The target is a four-helix bundle protein from Verrucomicrobiota. The site in question spans helical surface and neighbouring loops, and the binder is a 121-residue nanobody. All structures and binding effects described here were computed, and none was measured.

Target sequence: MSHHHFEELEVWKRSCRLSVEVLQLVEGMTLWALRDQIARSCISVPSNIAEGAERETDKEFRRFLNIAKGSAGELRTQLFIGTKAGYFDPEITKKLTTEAKEISNMIQGLSKTLKIPE

Starting nanobody: EVQLVESGGGLVQPGRSLTLSCAASGFTFRKSQTTWYRQAPGKQRELVAFILKKTTYEADSVKGRFTISRDNAKNSIYLQMNSLRPEDTALYYCAAMAPISPGSGPRRKYWGQGTQVTVSS

Computed backbone of the complex, before any changes:
């Protein structure tokens, strides 16, 4: 099968759940630039997984998985910055960054299963 | 003024249950992360559980036995402790992340005074 039903992917489900938790963390944050960057990064992870899964080829799926993995790295960096700047409790950001790292590993594993012709 | 007042500690036998309560005031309770910590004599303070809106966490050492919950109408956080063990003996603290000034800016962690839980046969 050349198409993936992204709603069935565990990595999509977990990245959606992570996104909801991150959005709840940054709600009402007054540092607008950081809040907006965090929100974009967390939503971008499941969005790119879904977009890649809807493409016609595994080559395109891998391309979007790479973008999603990059967004997970951005999110981890931004959560670190926000914690050090005094906006977040380290306990919750440790939970969130641990999950983001696991999601990144799952994306990499999924990407390696894809066969790219030529 | 931010206040956190723990209650419900006591001396219990192993295998029994306790419910700890933390009454909160002086900040927007609904939107704040609230946390239970514990510290045994001579040990470092350790995270037990936290709650922020719908997100909860219980530490691995207590998972399946302890449950954190919140009642926004009563501005209270609870820790249900089941199947207590001697290793759970500690001073239990409630903490909350609240803004230094209303509605904005960096946050500060505020602490309660703690409630003692002693599990002994």
């Amino acid at each position: 099968m050349s198409h993936h039903h992204f709603e069935e992917l565990e990595v999509w489900k977990r990245s959606c759940r992570l996104s909801v938790e991150v959005l709840q963390l940054v709600e009402g944050m007054t540092l607008w630039a950081l809040r907006d960057q965090i929100a974009r990064s967390c939503i971008s992870v499941p969005s790119n997984i879904a977009e890649g899964a809807e493409r016609e080829t595994d080559k395109e799926f891998r391309r979007f998985l790479n973008i999603a993995k990059g967004s997970a790295g951005e999110l981890r960096t931004q959560l670190f910055i926000g914690t050090k700047a005094g906006y977040f409790d380290p306990e919750i950001t440790k939970k969130l960054t641990t999950e983001a790292k696991e999601i990144s590993n799952m994306i990499q594993g999924l990407s390696k299963t894809l066969k790219i012709p030529e | 003024e931010v206040q956190l007042v723990e209650s419900g500690g006591g001396l219990v036998q192993p295998g029994r249950s306790l419910t700890l309560s933390c009454a909160a005031s002086g900040f927007t309770f609904r939107k704040s992360q609230t946390t239970w910590y514990r510290q045994a004599p001579g040990k470092q303070r350790e995270l037990v559980a936290f709650i922020l809106k719908k997100t909860t966490y219980e530490a691995d050492s207590v998972k399946g036995r302890f449950t954190i919950s919140r009642d926004n109408a009563k501005n209270s956080i609870y820790l249900q402790m089941n199947s207590l063990r001697p290793e759970d003996t500690a001073l239990y603290y409630c903490a909350a992340m609240a803004p230094i000034s209303p509605g904005s800016g960096p946050r500060r962690k505020y602490w309660g005074q703690g409630t003692q839980v002693t599990v002994s046969s």

Numbering runs sequentially along each chain, with no antibody scheme. The site drew on two stretches of the target, Glu21 to Thr30 and Ala85 to Lys95. Each substitution was made on the best design so far, called the working design, and compared with it.

## Design 1: R107Q

The predicted verdict on R107Q, in CDR3, was neutral for binding. Arg107 had made a backbone-to-backbone hydrogen bond with target Gly86. Gln107 kept it and added a hydrogen bond to the backbone of target Tyr87, without evident benefit. The starting nanobody remained the working design.

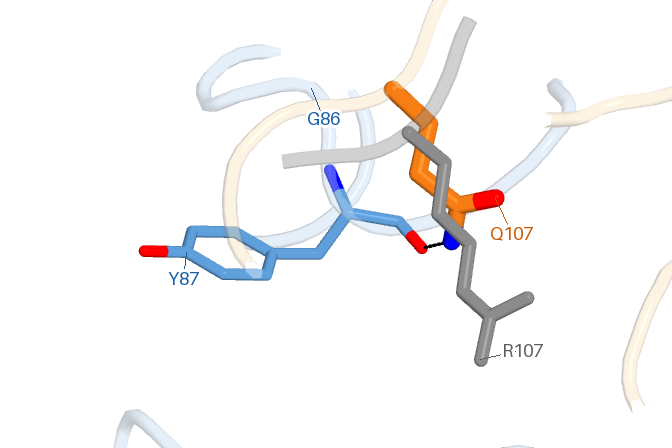
R107Q beside target Gly86 and Tyr87, with the old side chain in gray, the new one in orange and target residues in blue. Only one of the repeated predictions is pictured each time, with dashes for its possible hydrogen bonds; only those that persist from model to model count as bonds in the text.

## Design 2: F50V

With F50V, in CDR2, modelled binding stayed about where it was. Phe50 had rested against target Glu91, Ile92 and Lys95, whereas the valine could not be placed reliably. The contacts do not explain why losing the ring was tolerated. Phe50 was kept.

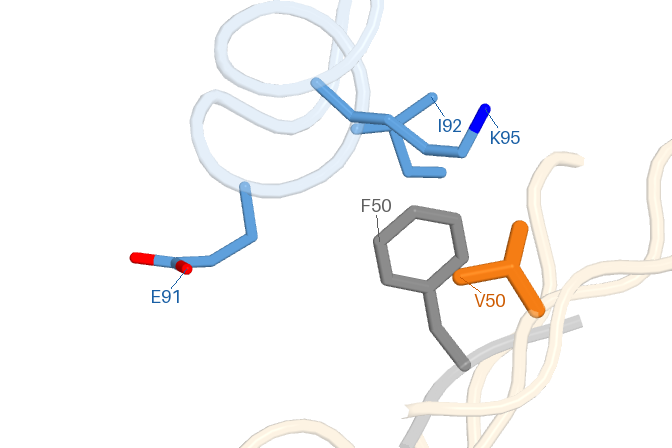
F50V with target Glu91, Ile92 and Lys95.

## Design 3: M97D

Carrying M97D in CDR3, the binder was impaired in predicted binding relative to the working design. Met97 had lain against target Asp89. The aspartate's position was uncertain, but one carboxylate beside another would plausibly be repelled, so methionine stayed.

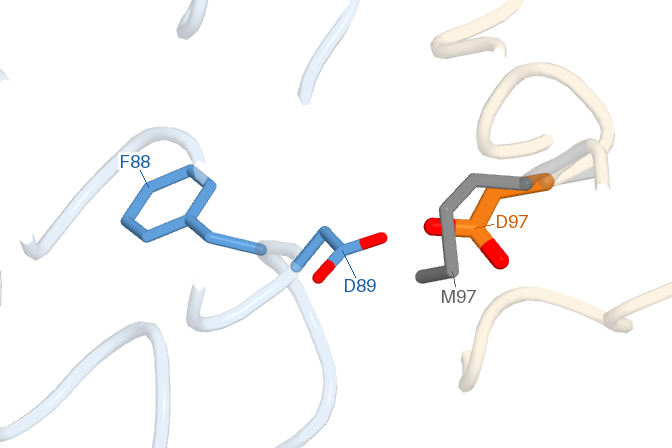
M97D laid onto the earlier design's pose, with target Phe88 and Asp89.

## Design 4: Q33L

In the calculations, Q33L appeared to compromise binding and was dropped. Gln33, in CDR1, had hydrogen-bonded to target Asp89 and touched both Asp89 and Ile92. No dependable geometry emerged for leucine, but its side chain cannot form hydrogen bonds, which may account for the loss.

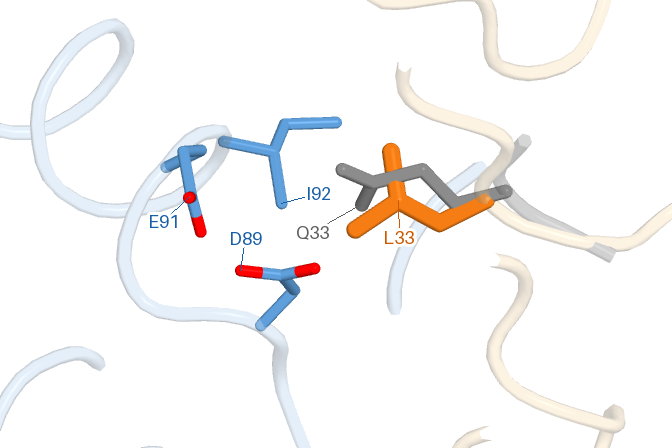
Q33L near target Asp89, Glu91 and Ile92.

## Design 5: R107S

In the R107S variant, predicted recognition of the target about equalled that of the working design. Ser107 preserved the main-chain hydrogen bond to target Gly86, just as glutamine had. This suggests that the position contributes through its backbone, with little preference among these side chains. Arg107 stayed.

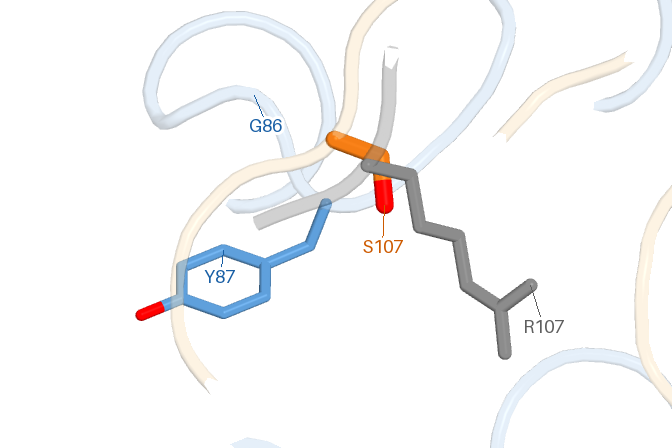
R107S with target Gly86 and Tyr87.

## Design 6: Q33R

Expected affinity with Q33R was compromised, and Gln33 was retained. Arginine might seem a natural partner for target Asp89, but no reliable arrangement replaced the glutamine's contacts with target Asp89 and Ile92. The longer side chain may simply fit this spot poorly, whatever its charge.

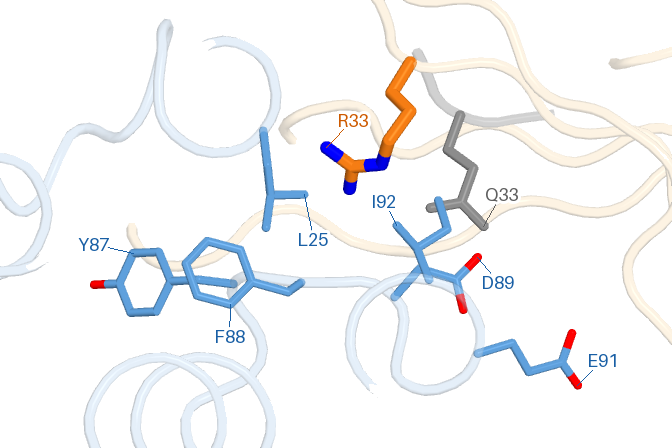
Q33R among target Leu25, Tyr87, Phe88, Asp89, Glu91 and Ile92.

## Design 7: P106V

The CDR3 substitution P106V was computed to be neutral for binding. Pro106 had grazed target Gly86 and Tyr87, and Val106 brushed target Ala85 and Gly86 just as lightly. Binder Ser104 also lost its contact with target Thr30. These contacts seemed to matter little, and the substitution was not carried forward.

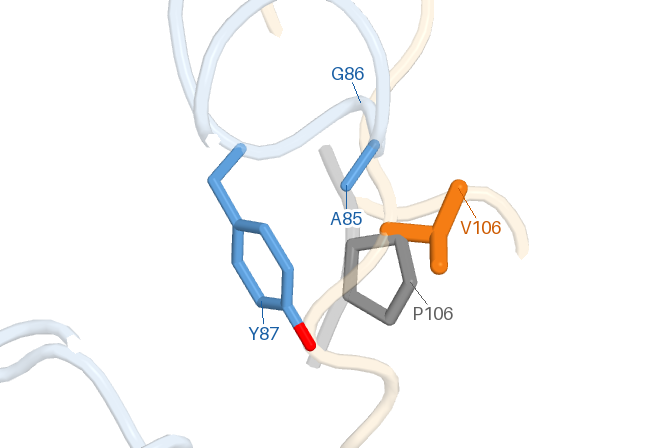
P106V beside target Ala85, Gly86 and Tyr87.

## Design 8: G105A

With G105A, predicted binding went down. Gly105, in CDR3, had only marginal contact with target Thr30 and Tyr87, and the alanine's placement was unclear, so the contacts give no explanation. The loop may need a backbone shape or a close approach that only glycine allows. Gly105 was kept.

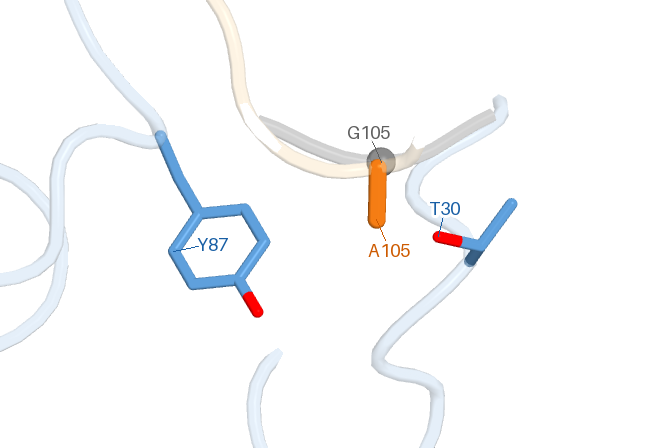
G105A with target Thr30 and Tyr87.

## Design 9: K109T

Carrying K109T, the nanobody was predicted to bind less well than the working design. Lys109, in CDR3, had formed salt bridges with target Asp89 and Glu91. Threonine could not be positioned with confidence, but it is short and uncharged, so losing that charge pairing is the likely cause. Lys109 stayed.

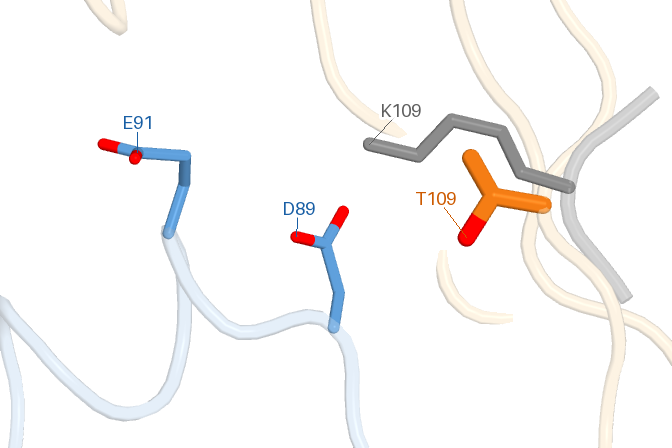
K109T with target Asp89 and Glu91.

## Design 10: Q33M

According to the modelling, Q33M appeared to weaken binding and was set aside. Methionine had no well-defined placement where Gln33 had met target Asp89 and Ile92. Leucine, arginine and methionine had now all fared worse, suggesting that glutamine's combination of size and neutral hydrogen-bonding amide suited the position.

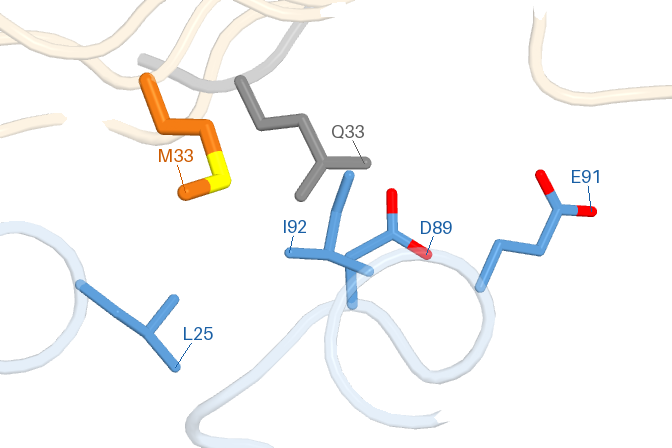
Q33M near target Leu25, Asp89, Glu91 and Ile92.

## Design 11: K54T

In the K54T variant, predicted recognition of the target was greatly improved. Lys54, in CDR2, had hardly reached target Gln24, whereas Thr54 hydrogen-bonded to it through both backbone and side chain. A short residue with a hydroxyl probably let the loop settle against that amide.

The wider interface shifted too. Binder Lys31 gained packing and a salt bridge with target Glu27. Binder Gln33 picked up target Leu25 but lost its earlier hydrogen bond and packing with target Asp89, and binder Tyr37 lost a hydrogen bond to target Glu91. The gain may therefore not have been purely local. This became the working design.

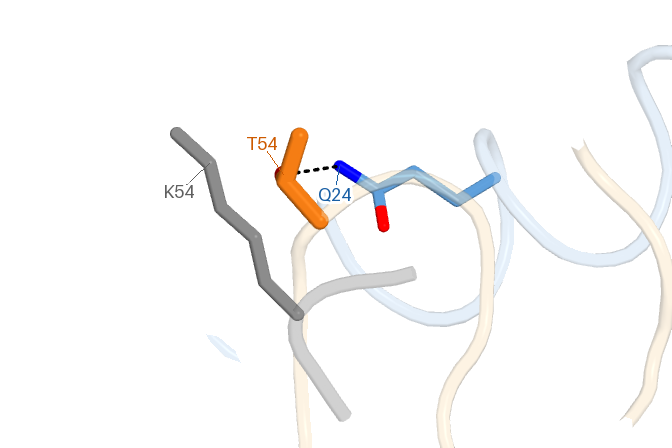
K54T beside target Gln24.

## Design 12: K53D

Predicted affinity with K53D, in CDR2, was reduced. Lys53 had lain against target Gln24 and Glu27, with a backbone hydrogen bond to the first and a salt bridge to the second. Asp53 kept only the packing with Gln24. Binder Tyr37 gained a hydrogen bond to target Asp89, while binder Leu52 and Lys109 lost packing against target Glu21 and Asp89, respectively. Reversing the charge beside Glu27 was probably the main cost, and Lys53 stayed.

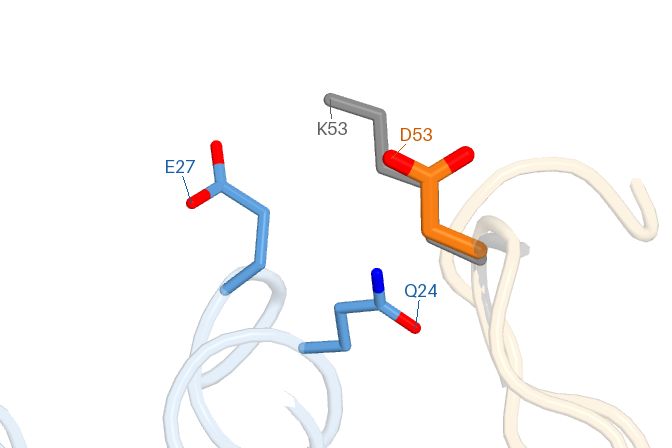
K53D with target Gln24 and Glu27.

## Design 13: L52V

The computed verdict on L52V, in CDR2, was neutral for binding. Leu52 had touched target Glu21, Gln24, Leu25 and Ile92, and valine kept only the hydrophobic pair, Leu25 and Ile92. Binder Lys53 lost its backbone hydrogen bond to target Gln24, and binder Lys109 its packing against target Asp89. The smaller side chain seemed sufficient, but the working design kept leucine.

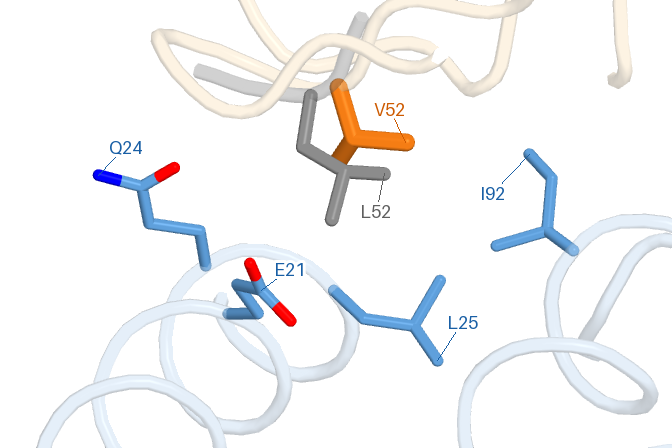
L52V with target Glu21, Gln24, Leu25 and Ile92.

## Design 14: Y57L

With Y57L, modelled binding fell sharply. Tyr57, in CDR2, had both hydrogen-bonded to target Lys95 and lain against it. Leucine, for which no trustworthy position emerged, lacks the hydroxyl and the flat ring, and this substitution cannot tell us which mattered more. Tyr57 was retained.

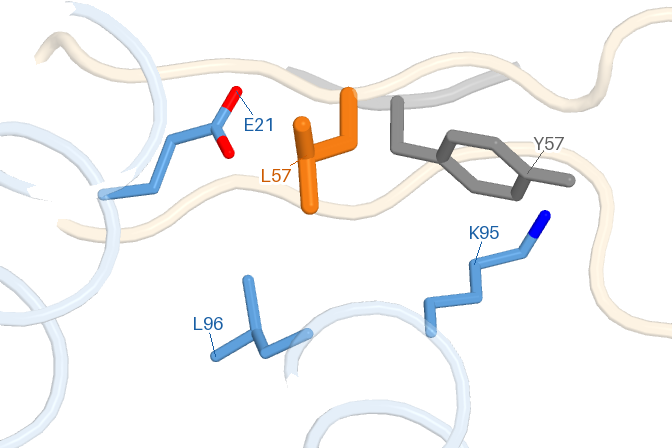
Y57L near target Glu21, Lys95 and Leu96.

## Design 15: K31T

Carrying K31T in CDR1, the binder was improved in predicted binding. Lys31 had packed against target Glu27 and formed a salt bridge with it. Thr31 sat against target Glu27 and Gly28, while binder Arg30 took over the salt bridge. The design thus seems to have gained a closer fit without giving up the charge pair.

Three contacts disappeared: binder Leu52 with target Glu21, the backbone hydrogen bond from binder Lys53 to target Gln24, and binder Lys109's packing against target Asp89. K31T joined K54T in the working design.

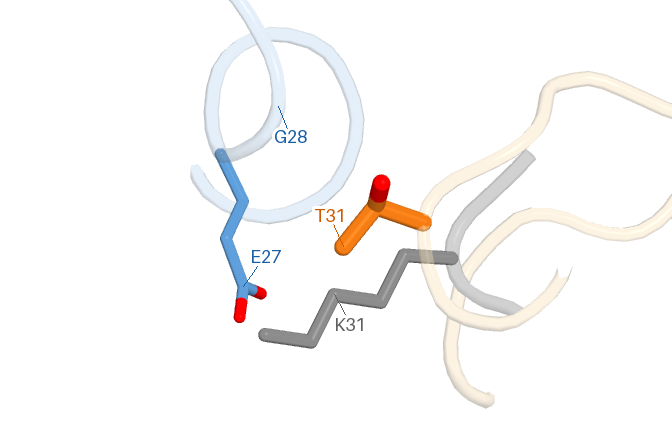
K31T beside target Glu27 and Gly28.

## Design 16: T54L

In the predictions, T54L appeared to compromise binding. Leu54 kept the backbone hydrogen bond to target Gln24 but lost the one made by threonine's side chain. Since both lysine and leucine fared worse than threonine, a small hydroxyl-bearing residue probably suits this position. Thr54 stayed.

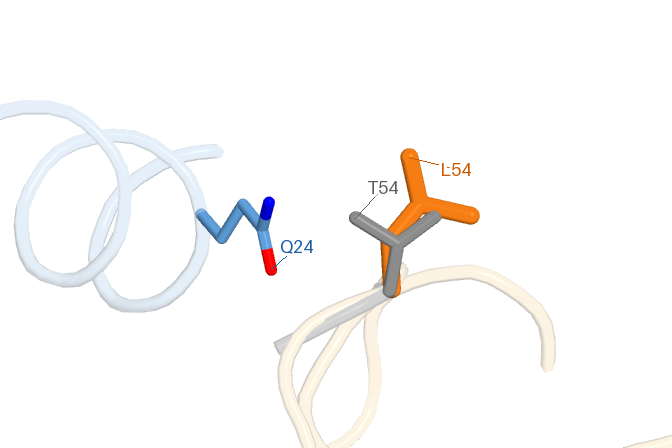
T54L beside target Gln24.

## Design 17: L52V

With L52V made on the design carrying K31T and K54T, predicted recognition of the target improved, and the substitution was kept. Leu52 had contacted target Gln24, Leu25 and Ile92. Val52 touched only Ile92, and framework Leu47 of the binder gained contact with target Glu91.

The same substitution had been neutral before K31T. Several contacts it cost then were already absent here, so the smaller side chain may have eased the fit at less expense, though the contacts alone do not settle this.

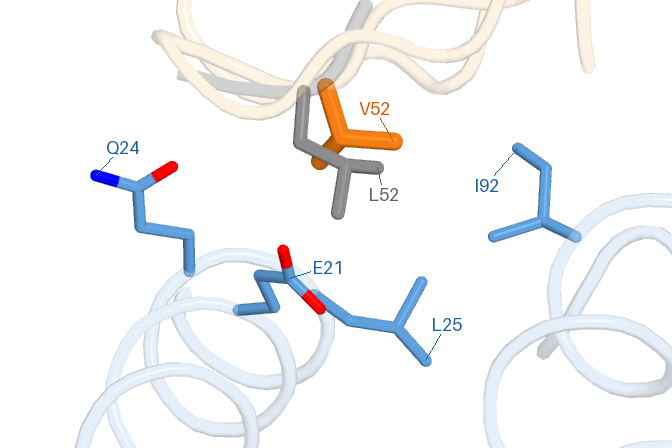
L52V in the design carrying K31T and K54T, with target Glu21, Gln24, Leu25 and Ile92.

## What the predictions favor

The best design overall carried K31T, L52V and K54T. It was predicted to bind far better than the starting nanobody, and its interface was modelled with confidence.

Final sequence: EVQLVESGGGLVQPGRSLTLSCAASGFTFRTSQTTWYRQAPGKQRELVAFIVKTTTYEADSVKGRFTISRDNAKNSIYLQMNSLRPEDTALYYCAAMAPISPGSGPRRKYWGQGTQVTVSS

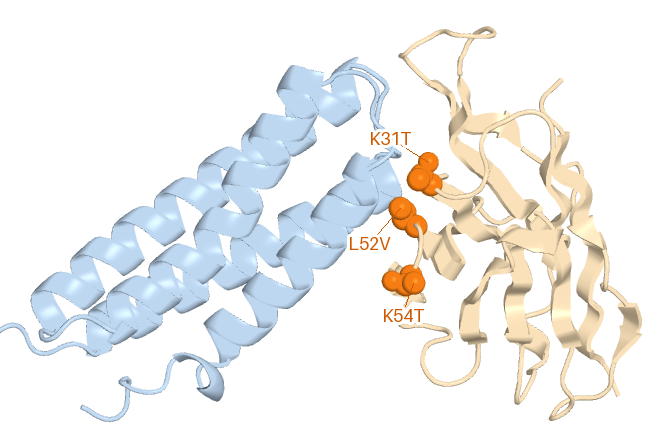
The whole final complex, with the target in pale blue, the binder in pale orange and the side chains changed by K31T, L52V and K54T as orange spheres.

Along the target's Glu21 to Gly28 stretch, the predictions favor compact polar residues flanked by positive charge. In the final model, binder Thr54 and Thr55 hydrogen-bonded to target Gln24, binder Thr31 fitted against target Glu27 and Gly28, and binder Arg30 and Lys53 paired with Glu27.

Across the rest of the site, they favor glutamine at binder position 33, which ended up against target Leu25, Phe88 and Ile92 and hydrogen-bonded to the backbone of target Tyr87 and Asp89. They also favor a modest hydrophobic residue at binder position 52 against target Ile92, tyrosine at 57 for target Lys95, and methionine at 97 and lysine at 109 beside target Asp89. Binder positions 50, 106 and 107 tolerated the substitutions tried.

The predictions argue against putting acidic residues at binder positions 53 or 97, next to the target's carboxylates. They also disfavor enlarging the binder's Gly105, using a long or bulky side chain at 54, or giving up the polar groups of its Gln33, Tyr57 and Lys109.